# Editing a nanobody against an archaeal DUF3303 protein

The target is a DUF3303 domain-containing protein from Archaea.

Target sequence: MDMTLAFLVFYKIRALSNQEKEDAKREWEDFKAKLPSDMRIIGEYEHAWGSDYNGVFILETDNMSSFLSWWPKFRDLTRWYVTETRTITCTKA

Starting nanobody, numbered sequentially along the chain: QVQLVESGGGLVQAGGSLRLSCAASGSISSNYAMGWYRQAPGKQRDFLAVILSRGLAFYADSVKGRFTISRDNAKNTAYLQMNSLKVEDTAVYYCAAMDEYYPGFDYWGQGTQVTVSS

Every structure and outcome here is a computer prediction, not a laboratory measurement.

## M98L and P103G

Problem: The starting design is our reference. Its predicted placement is uncertain, so binder Met98 and Pro103, both in CDR3, have no reliable contacts. After M98L and P103G, does predicted binding go down?

Solution: Yes, it goes down, and the reference stays. The mutant's placement is also uncertain. Glycine may loosen a loop that proline stiffens, but either edit could be responsible.

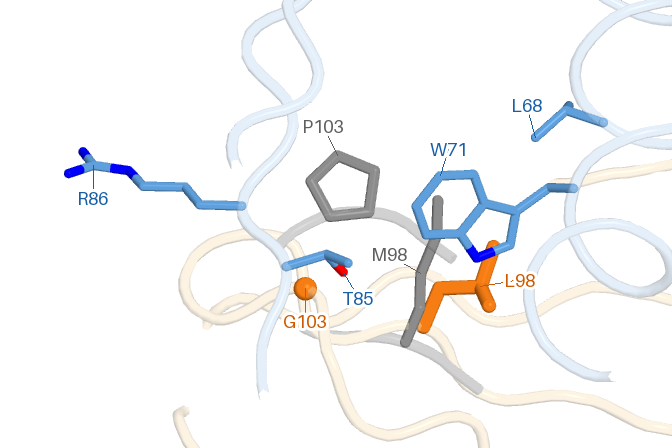
M98L and P103G near target Leu68, Trp71, Thr85 and Arg86, with the old binder laid onto the new pose (old side chains gray, new ones orange, target residues blue). In every panel, a dashed line is a polar contact in that particular model; only those that persist from model to model count as bonds in the text.

## M98F

Problem: M98F replaces the binder's flexible Met98, which has no known partner, with a rigid ring. True or false: this strengthens predicted binding.

Solution: False; predicted binding weakens, and the edit is dropped. The mutant finds no dependable pose, so contacts cannot tell us why.

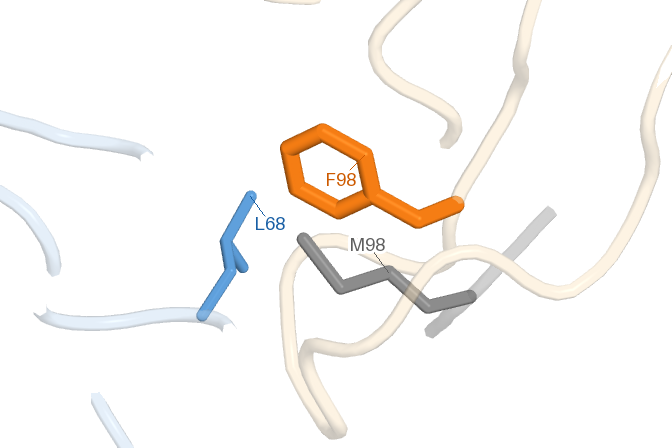
M98F beside target Leu68.

## L56I and P103G

Problem: Neither Leu56, in the binder's CDR2, nor Pro103 has established contacts. Is L56I with P103G a predicted gain or loss?

Solution: Seemingly a loss, and neither edit is kept. The docking remains unresolved. P103G has now appeared in two weaker mutants, though never alone.

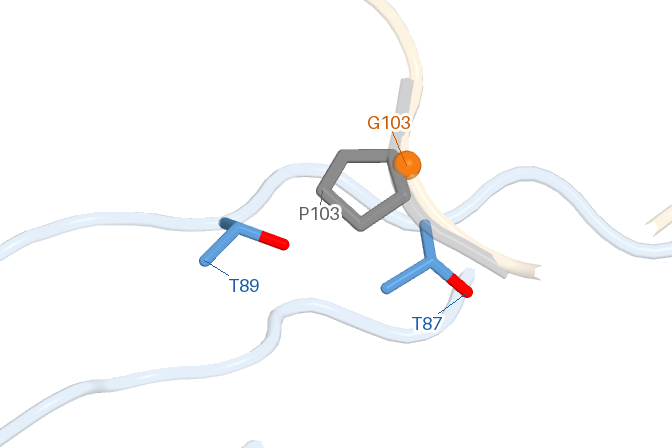
P103G near target Thr87 and Thr89, with the old binder laid onto the new pose.

## Y101W and G104I

Problem: Y101W and G104I enlarge two CDR3 residues whose partners are unknown. Is this an upgrade over the reference for predicted binding?

Solution: No, it is a sideways move, and the reference stands. The extra hydrophobic bulk does not settle the binder onto the target.

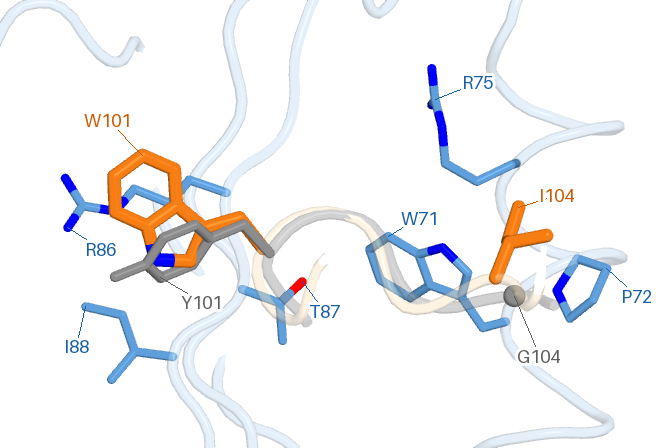
Y101W and G104I near target Trp71, Arg75, Arg86, Thr87 and Ile88.

## Y101F and Y102F

Problem: Y101F and Y102F remove the hydroxyls from neighboring CDR3 tyrosines, neither with trustworthy contacts. What does this do to the predicted strength of the complex?

Solution: Nothing notable, and the edits are set aside. With the pose still in doubt, this says little about what the hydroxyls would do in a well-formed interface.

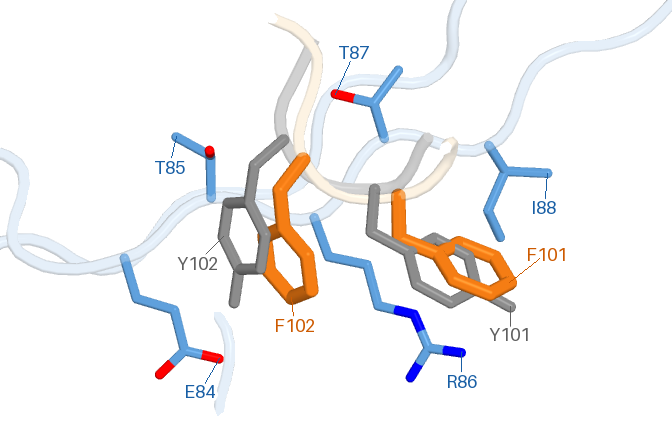
Y101F and Y102F beside target Glu84 through Ile88.

## F105L

Problem: F105L swaps a CDR3 ring with no assignable contacts for a smaller aliphatic side chain. Claim: mutant and reference are predicted to bind about equally. True or false?

Solution: False; the mutant is predicted to bind worse and is discarded. The ring may supply useful packing, but neither design is placed well enough to show it.

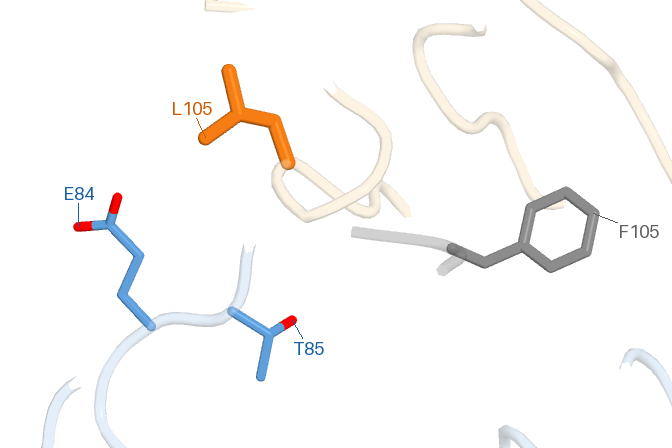
F105L near target Glu84 and Thr85, with the old binder laid onto the new pose.

## V50L and L52F

Problem: V50L and L52F enlarge two hydrophobic CDR2 residues that have no dependable contacts. Does predicted binding go down?

Solution: No, it goes up instead, and this mutant becomes the reference. A credible pose emerges, with binder Leu50 against target Met64, and binder Phe52 against Met64 and Thr89. The larger side chains probably cover the exposed, greasy methionine better, though the credit belongs to the pair.

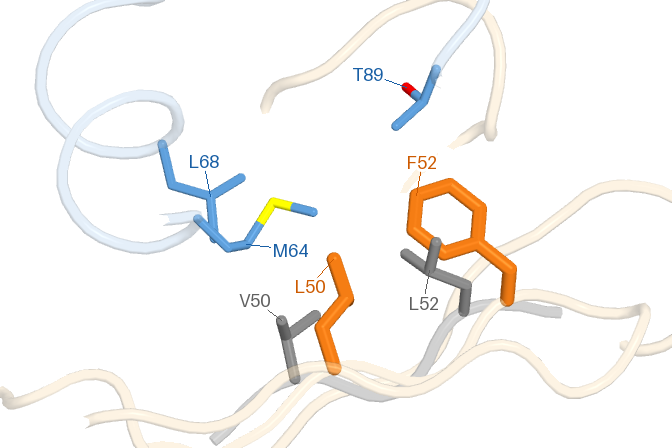
V50L and L52F with target Met64, Leu68 and Thr89.

## F58H and P103G

Problem: Binder Phe58, in CDR2, rests on target Met3, Leu5 and Met64. Binder Pro103 lies against target Phe67, Trp71 and Thr87, and makes a backbone hydrogen bond to Trp71. True or false: F58H with P103G strengthens predicted binding.

Solution: False; predicted binding gets weaker, and the reference stays. The pose becomes unreliable again. Histidine brings polarity to a hydrophobic patch and glycine removes proline's packing surface, so either could hurt.

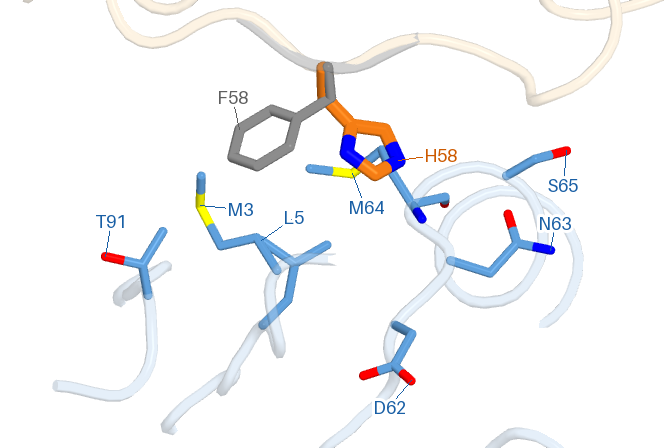
F58H near target Met3, Leu5 and Met64, with the mutant laid onto the earlier design's pose.

## I28L and P103Y

Problem: Binder Ile28, in CDR1, makes no lasting target contact, while Pro103 sits against target Phe67, Trp71 and Thr87. Is I28L with P103Y a gain or a loss for predicted binding?

Solution: Seemingly a gain, and both edits carry forward. Tyr103 retains proline's packing partners, adds target Phe7 and Leu68, and hydrogen-bonds to Thr89. The backbone bond to target Trp71 now comes from binder Tyr102, while binder Lys64 loses a salt bridge to target Asp2.

Tyrosine appears to suit this spot, offering a ring to the hydrophobic residues and a hydroxyl to the threonine. Leu28 still has no steady partner, so P103Y is the likelier cause, although it is not isolated.

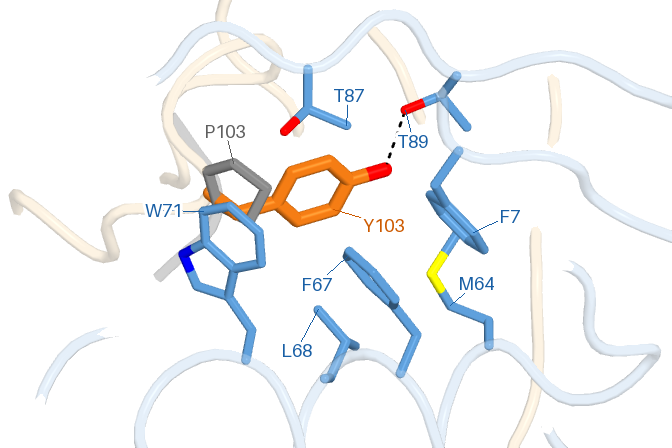
P103Y among target Phe7, Phe67, Leu68, Trp71, Thr87 and Thr89.

## F52M and Y102N

Problem: Binder Phe52 contacts target Met64 and Thr89, and binder Tyr102 bonds to Trp71 through its backbone. Is F52M with Y102N a predicted upgrade over the reference?

Solution: No, it is a sideways move and is not adopted. Met52 has no consistent contact, and Asn102 only grazes target Thr85. The lost contacts do not explain the tie. Perhaps both rings are dispensable, or one edit offsets the other.

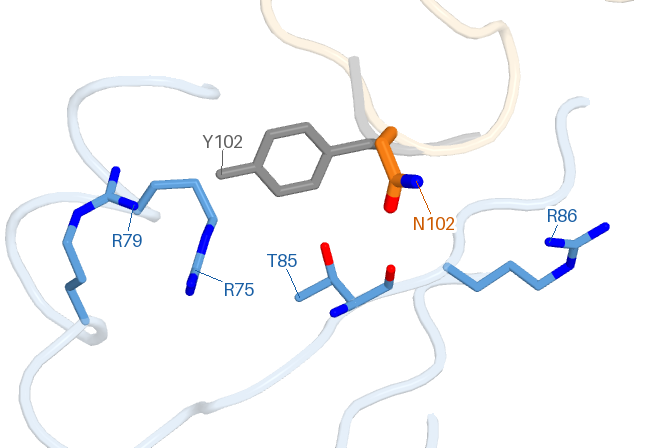
Y102N near target Arg75, Arg79, Thr85 and Arg86.

## L56N and Y103H

Problem: Binder Leu56 brushes target Met3 and Thr91. Binder Tyr103 nestles among target Phe7, Phe67, Leu68, Trp71 and Thr87 and hydrogen-bonds to Thr89. What do L56N and Y103H do to the modelled strength of the complex?

Solution: They weaken it greatly and are dropped. The binder no longer has a well-defined placement. Both edits add polarity, but position 103 has far more contact to lose, which makes Y103H the main suspect.

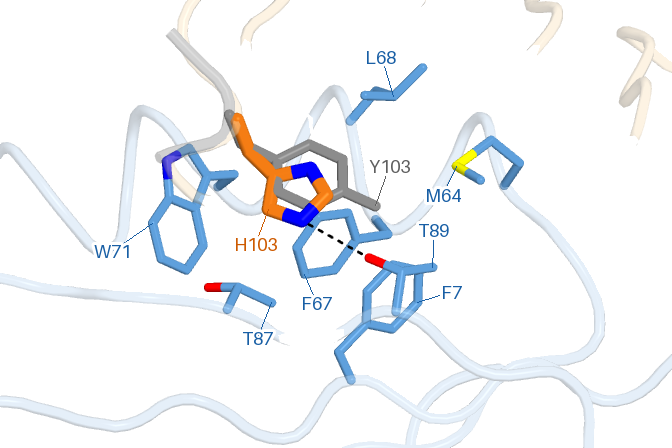
Y103H among target Phe7, Phe67, Leu68, Trp71, Thr87 and Thr89.

## L50F and Y103H

Problem: Binder Leu50 leans on target Met64, and Tyr103 occupies the aromatic pocket around target Phe7, Phe67 and Trp71. Claim: the L50F and Y103H mutant is predicted to bind about as well as the reference. True or false?

Solution: False; it is predicted to bind far worse, so the reference holds. Again the pose dissolves. Histidine, shorter and more polar than tyrosine, may fill the pocket poorly, although L50F could contribute.

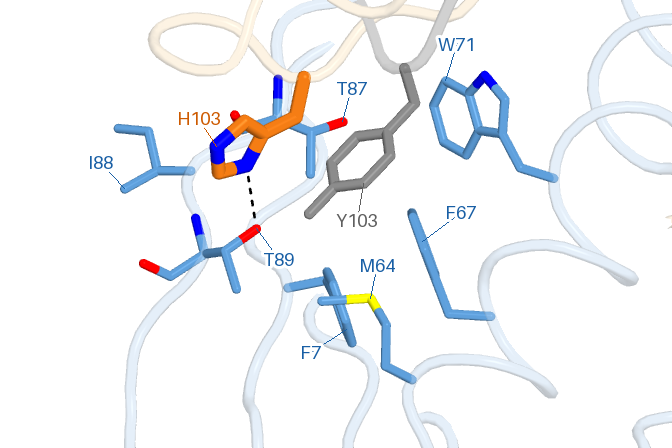
Y103H near target Phe7, Met64, Phe67, Trp71 and Thr89.

## Y103G

Problem: Y103G removes the binder side chain that fills that pocket and reaches target Thr89. Does predicted binding go down?

Solution: Yes, sharply, and Tyr103 stays. No reliable pose survives. This single edit shows how much depends on the position: glycine presumably leaves the pocket empty and makes the loop floppier.

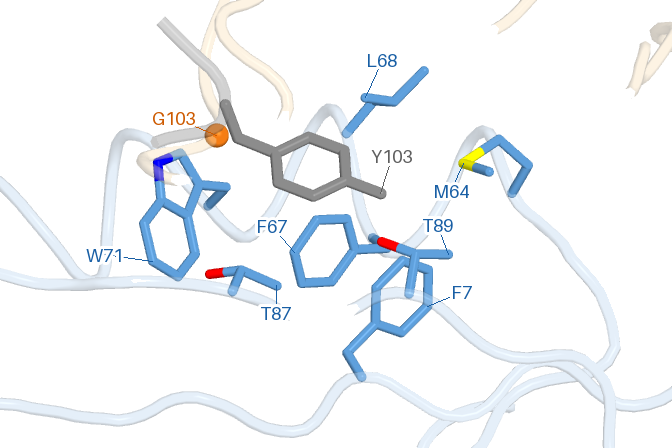
Y103G among target Phe7, Phe67, Leu68, Trp71, Thr87 and Thr89.

## L50F and F58L

Problem: Binder Leu50 contacts target Met64, and binder Phe58 covers target Leu5 and Met64. True or false: L50F with F58L strengthens predicted binding.

Solution: False; predicted binding weakens, and the reference is unchanged. Leu58 keeps the same partners, but Phe50 meets target Leu68 instead. Binder Phe52 loses target Met64, which binder Phe47 and Tyr103 pick up, and binder Leu56 settles against target Thr91.

The reshuffling suggests a disturbed fit around Met64, though we cannot tell which edit is responsible.

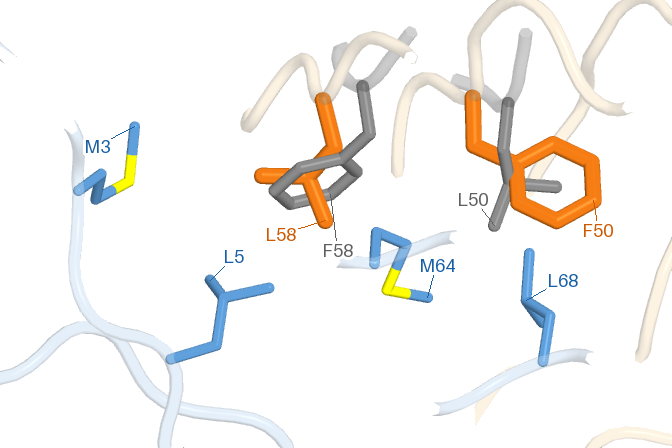
L50F and F58L with target Met3, Leu5, Met64 and Leu68.

## Y102K

Problem: Binder Tyr102 engages target Trp71 through a backbone hydrogen bond. Y102K replaces its ring with a flexible, positively charged side chain. Is that a predicted gain or loss?

Solution: Seemingly a large gain, and the mutant becomes the reference. Lys102 keeps the backbone bond and acquires no new partner, so the contacts do not explain the improvement. Lysine may simply sit more comfortably at a polar edge of the interface, but that is a guess.

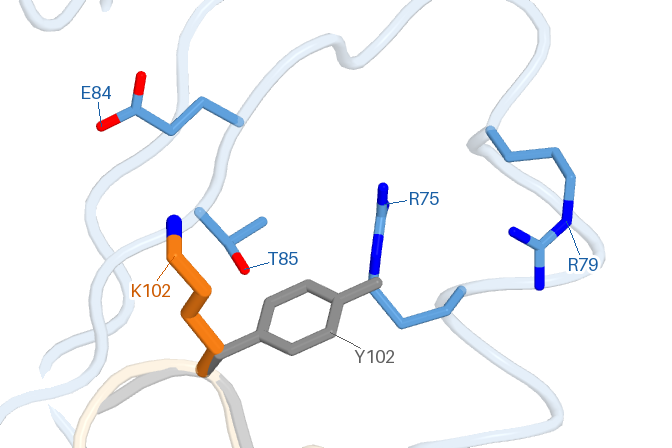
Y102K near target Arg75, Arg79, Glu84 and Thr85.

## G104E

Problem: Binder Gly104 has no regular contact with the target. Is G104E, which adds a negative side chain, an upgrade for predicted binding?

Solution: Yes, it is an upgrade and carries forward. Glu104 has no steady target partner either, but neighboring Tyr103 gains a backbone hydrogen bond to target Trp71. The effect may be indirect, with glutamate favoring a useful loop shape. The earlier tie with G104I, in a different background and alongside Y101W, cautions against assuming any side chain would do.

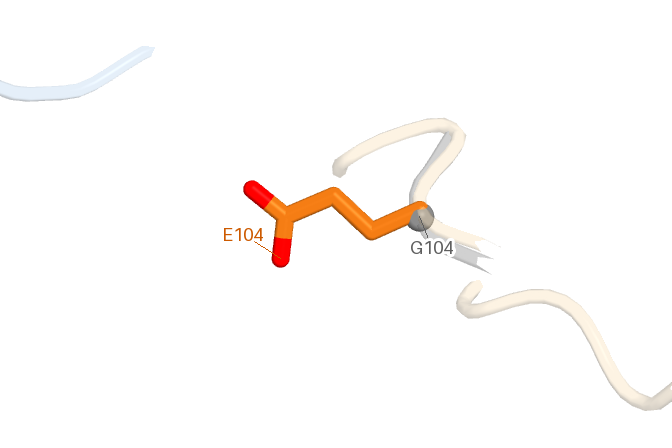
G104E, with no target residue close enough to be drawn.

## L50F and L56I

Problem: Binder Leu50 now only skims target Met64 and Leu68, and Leu56 lightly touches target Thr91. What do L50F and L56I do to the predicted strength of the complex?

Solution: They weaken it greatly, and neither is kept. Phe50 presses against target Leu68, while Ile56 has no stable contact. Binder Phe105 loses Leu68, and Phe52 loses target Thr89.

The new ring may crowd out its neighbors. Every mutant containing L50F fares worse, but each also carries another edit, so the blame remains uncertain.

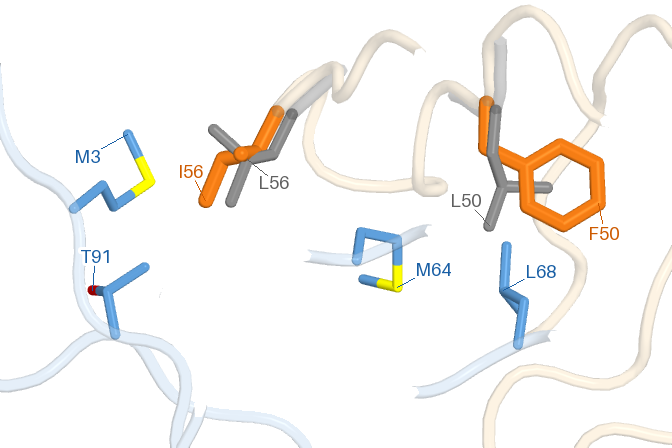
L50F and L56I with target Met3, Met64, Leu68 and Thr91.

## M98R

Problem: Binder Met98 makes only glancing contact with target Leu68. Claim: the M98R mutant and the reference are predicted to bind about equally. True or false?

Solution: False; the mutant is predicted to bind far worse and is rejected. Arg98 still grazes Leu68, but binder Phe105 loses its packing there. Since phenylalanine also fares worse at 98, as does leucine alongside P103G, charge is unlikely to be the whole story. Methionine's slim, flexible shape may help support the loop.

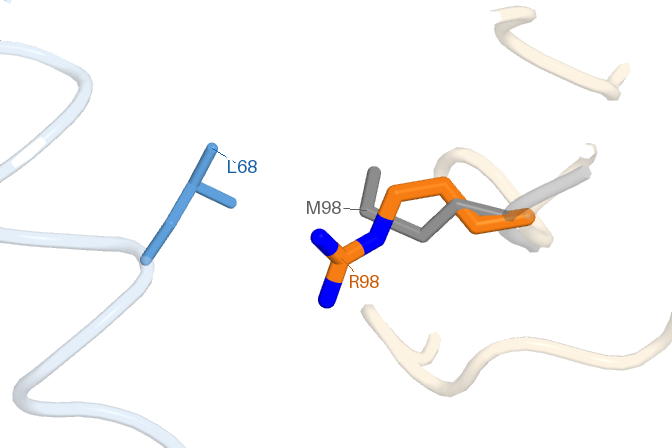
M98R beside target Leu68.

## The best design and what the target wants

The best design carries I28L, V50L, L52F, Y102K, P103Y and G104E. It is predicted to bind far better than the start, with a confidently modelled interface.

Final sequence: QVQLVESGGGLVQAGGSLRLSCAASGSLSSNYAMGWYRQAPGKQRDFLALIFSRGLAFYADSVKGRFTISRDNAKNTAYLQMNSLKVEDTAVYYCAAMDEYKYEFDYWGQGTQVTVSS

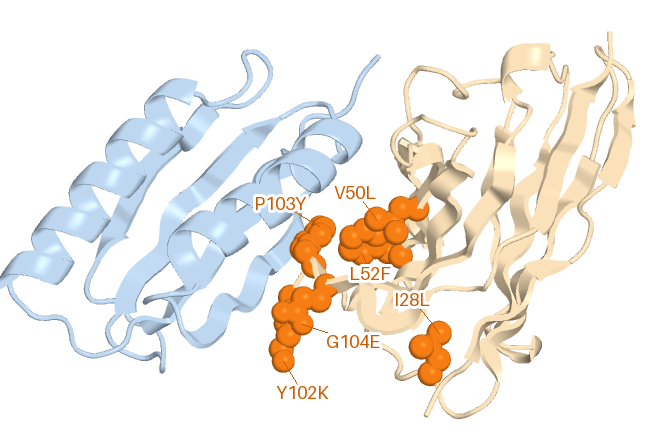
The whole final complex, with the target pale blue, the binder pale orange and the side chains that differ from the start as orange spheres.

The predictions favor tyrosine at binder position 103 as the anchor. It packs among target Phe7, Phe67, Leu68, Trp71 and Thr87 and hydrogen-bonds to Thr89. Beside it, binder Tyr101 lies against target Arg86 and Ile88 and forms a backbone-to-backbone bond with Thr87, while the backbones of Lys102 and Tyr103 bond to Trp71. Lysine at 102 and glutamate at 104 are each favored, apparently without direct side-chain partners.

The predictions also favor hydrophobic cover around target Met64 and Leu68. Binder Phe52 meets Met64 and Thr89, Phe58 meets Leu5 and Met64, framework Phe47 meets Ser65 and Leu68, and Phe105 meets Leu68. Leucine at 50 and methionine at 98 seem worth keeping despite their light contacts.

The clearest edits to avoid are glycine at 103 and arginine at 98. Phenylalanine at 98 and leucine at 105 also fare worse in the starting design. Histidine at 103, phenylalanine at 50 and replacements at 56 or 58 look unfavorable too, though they appear only in combination.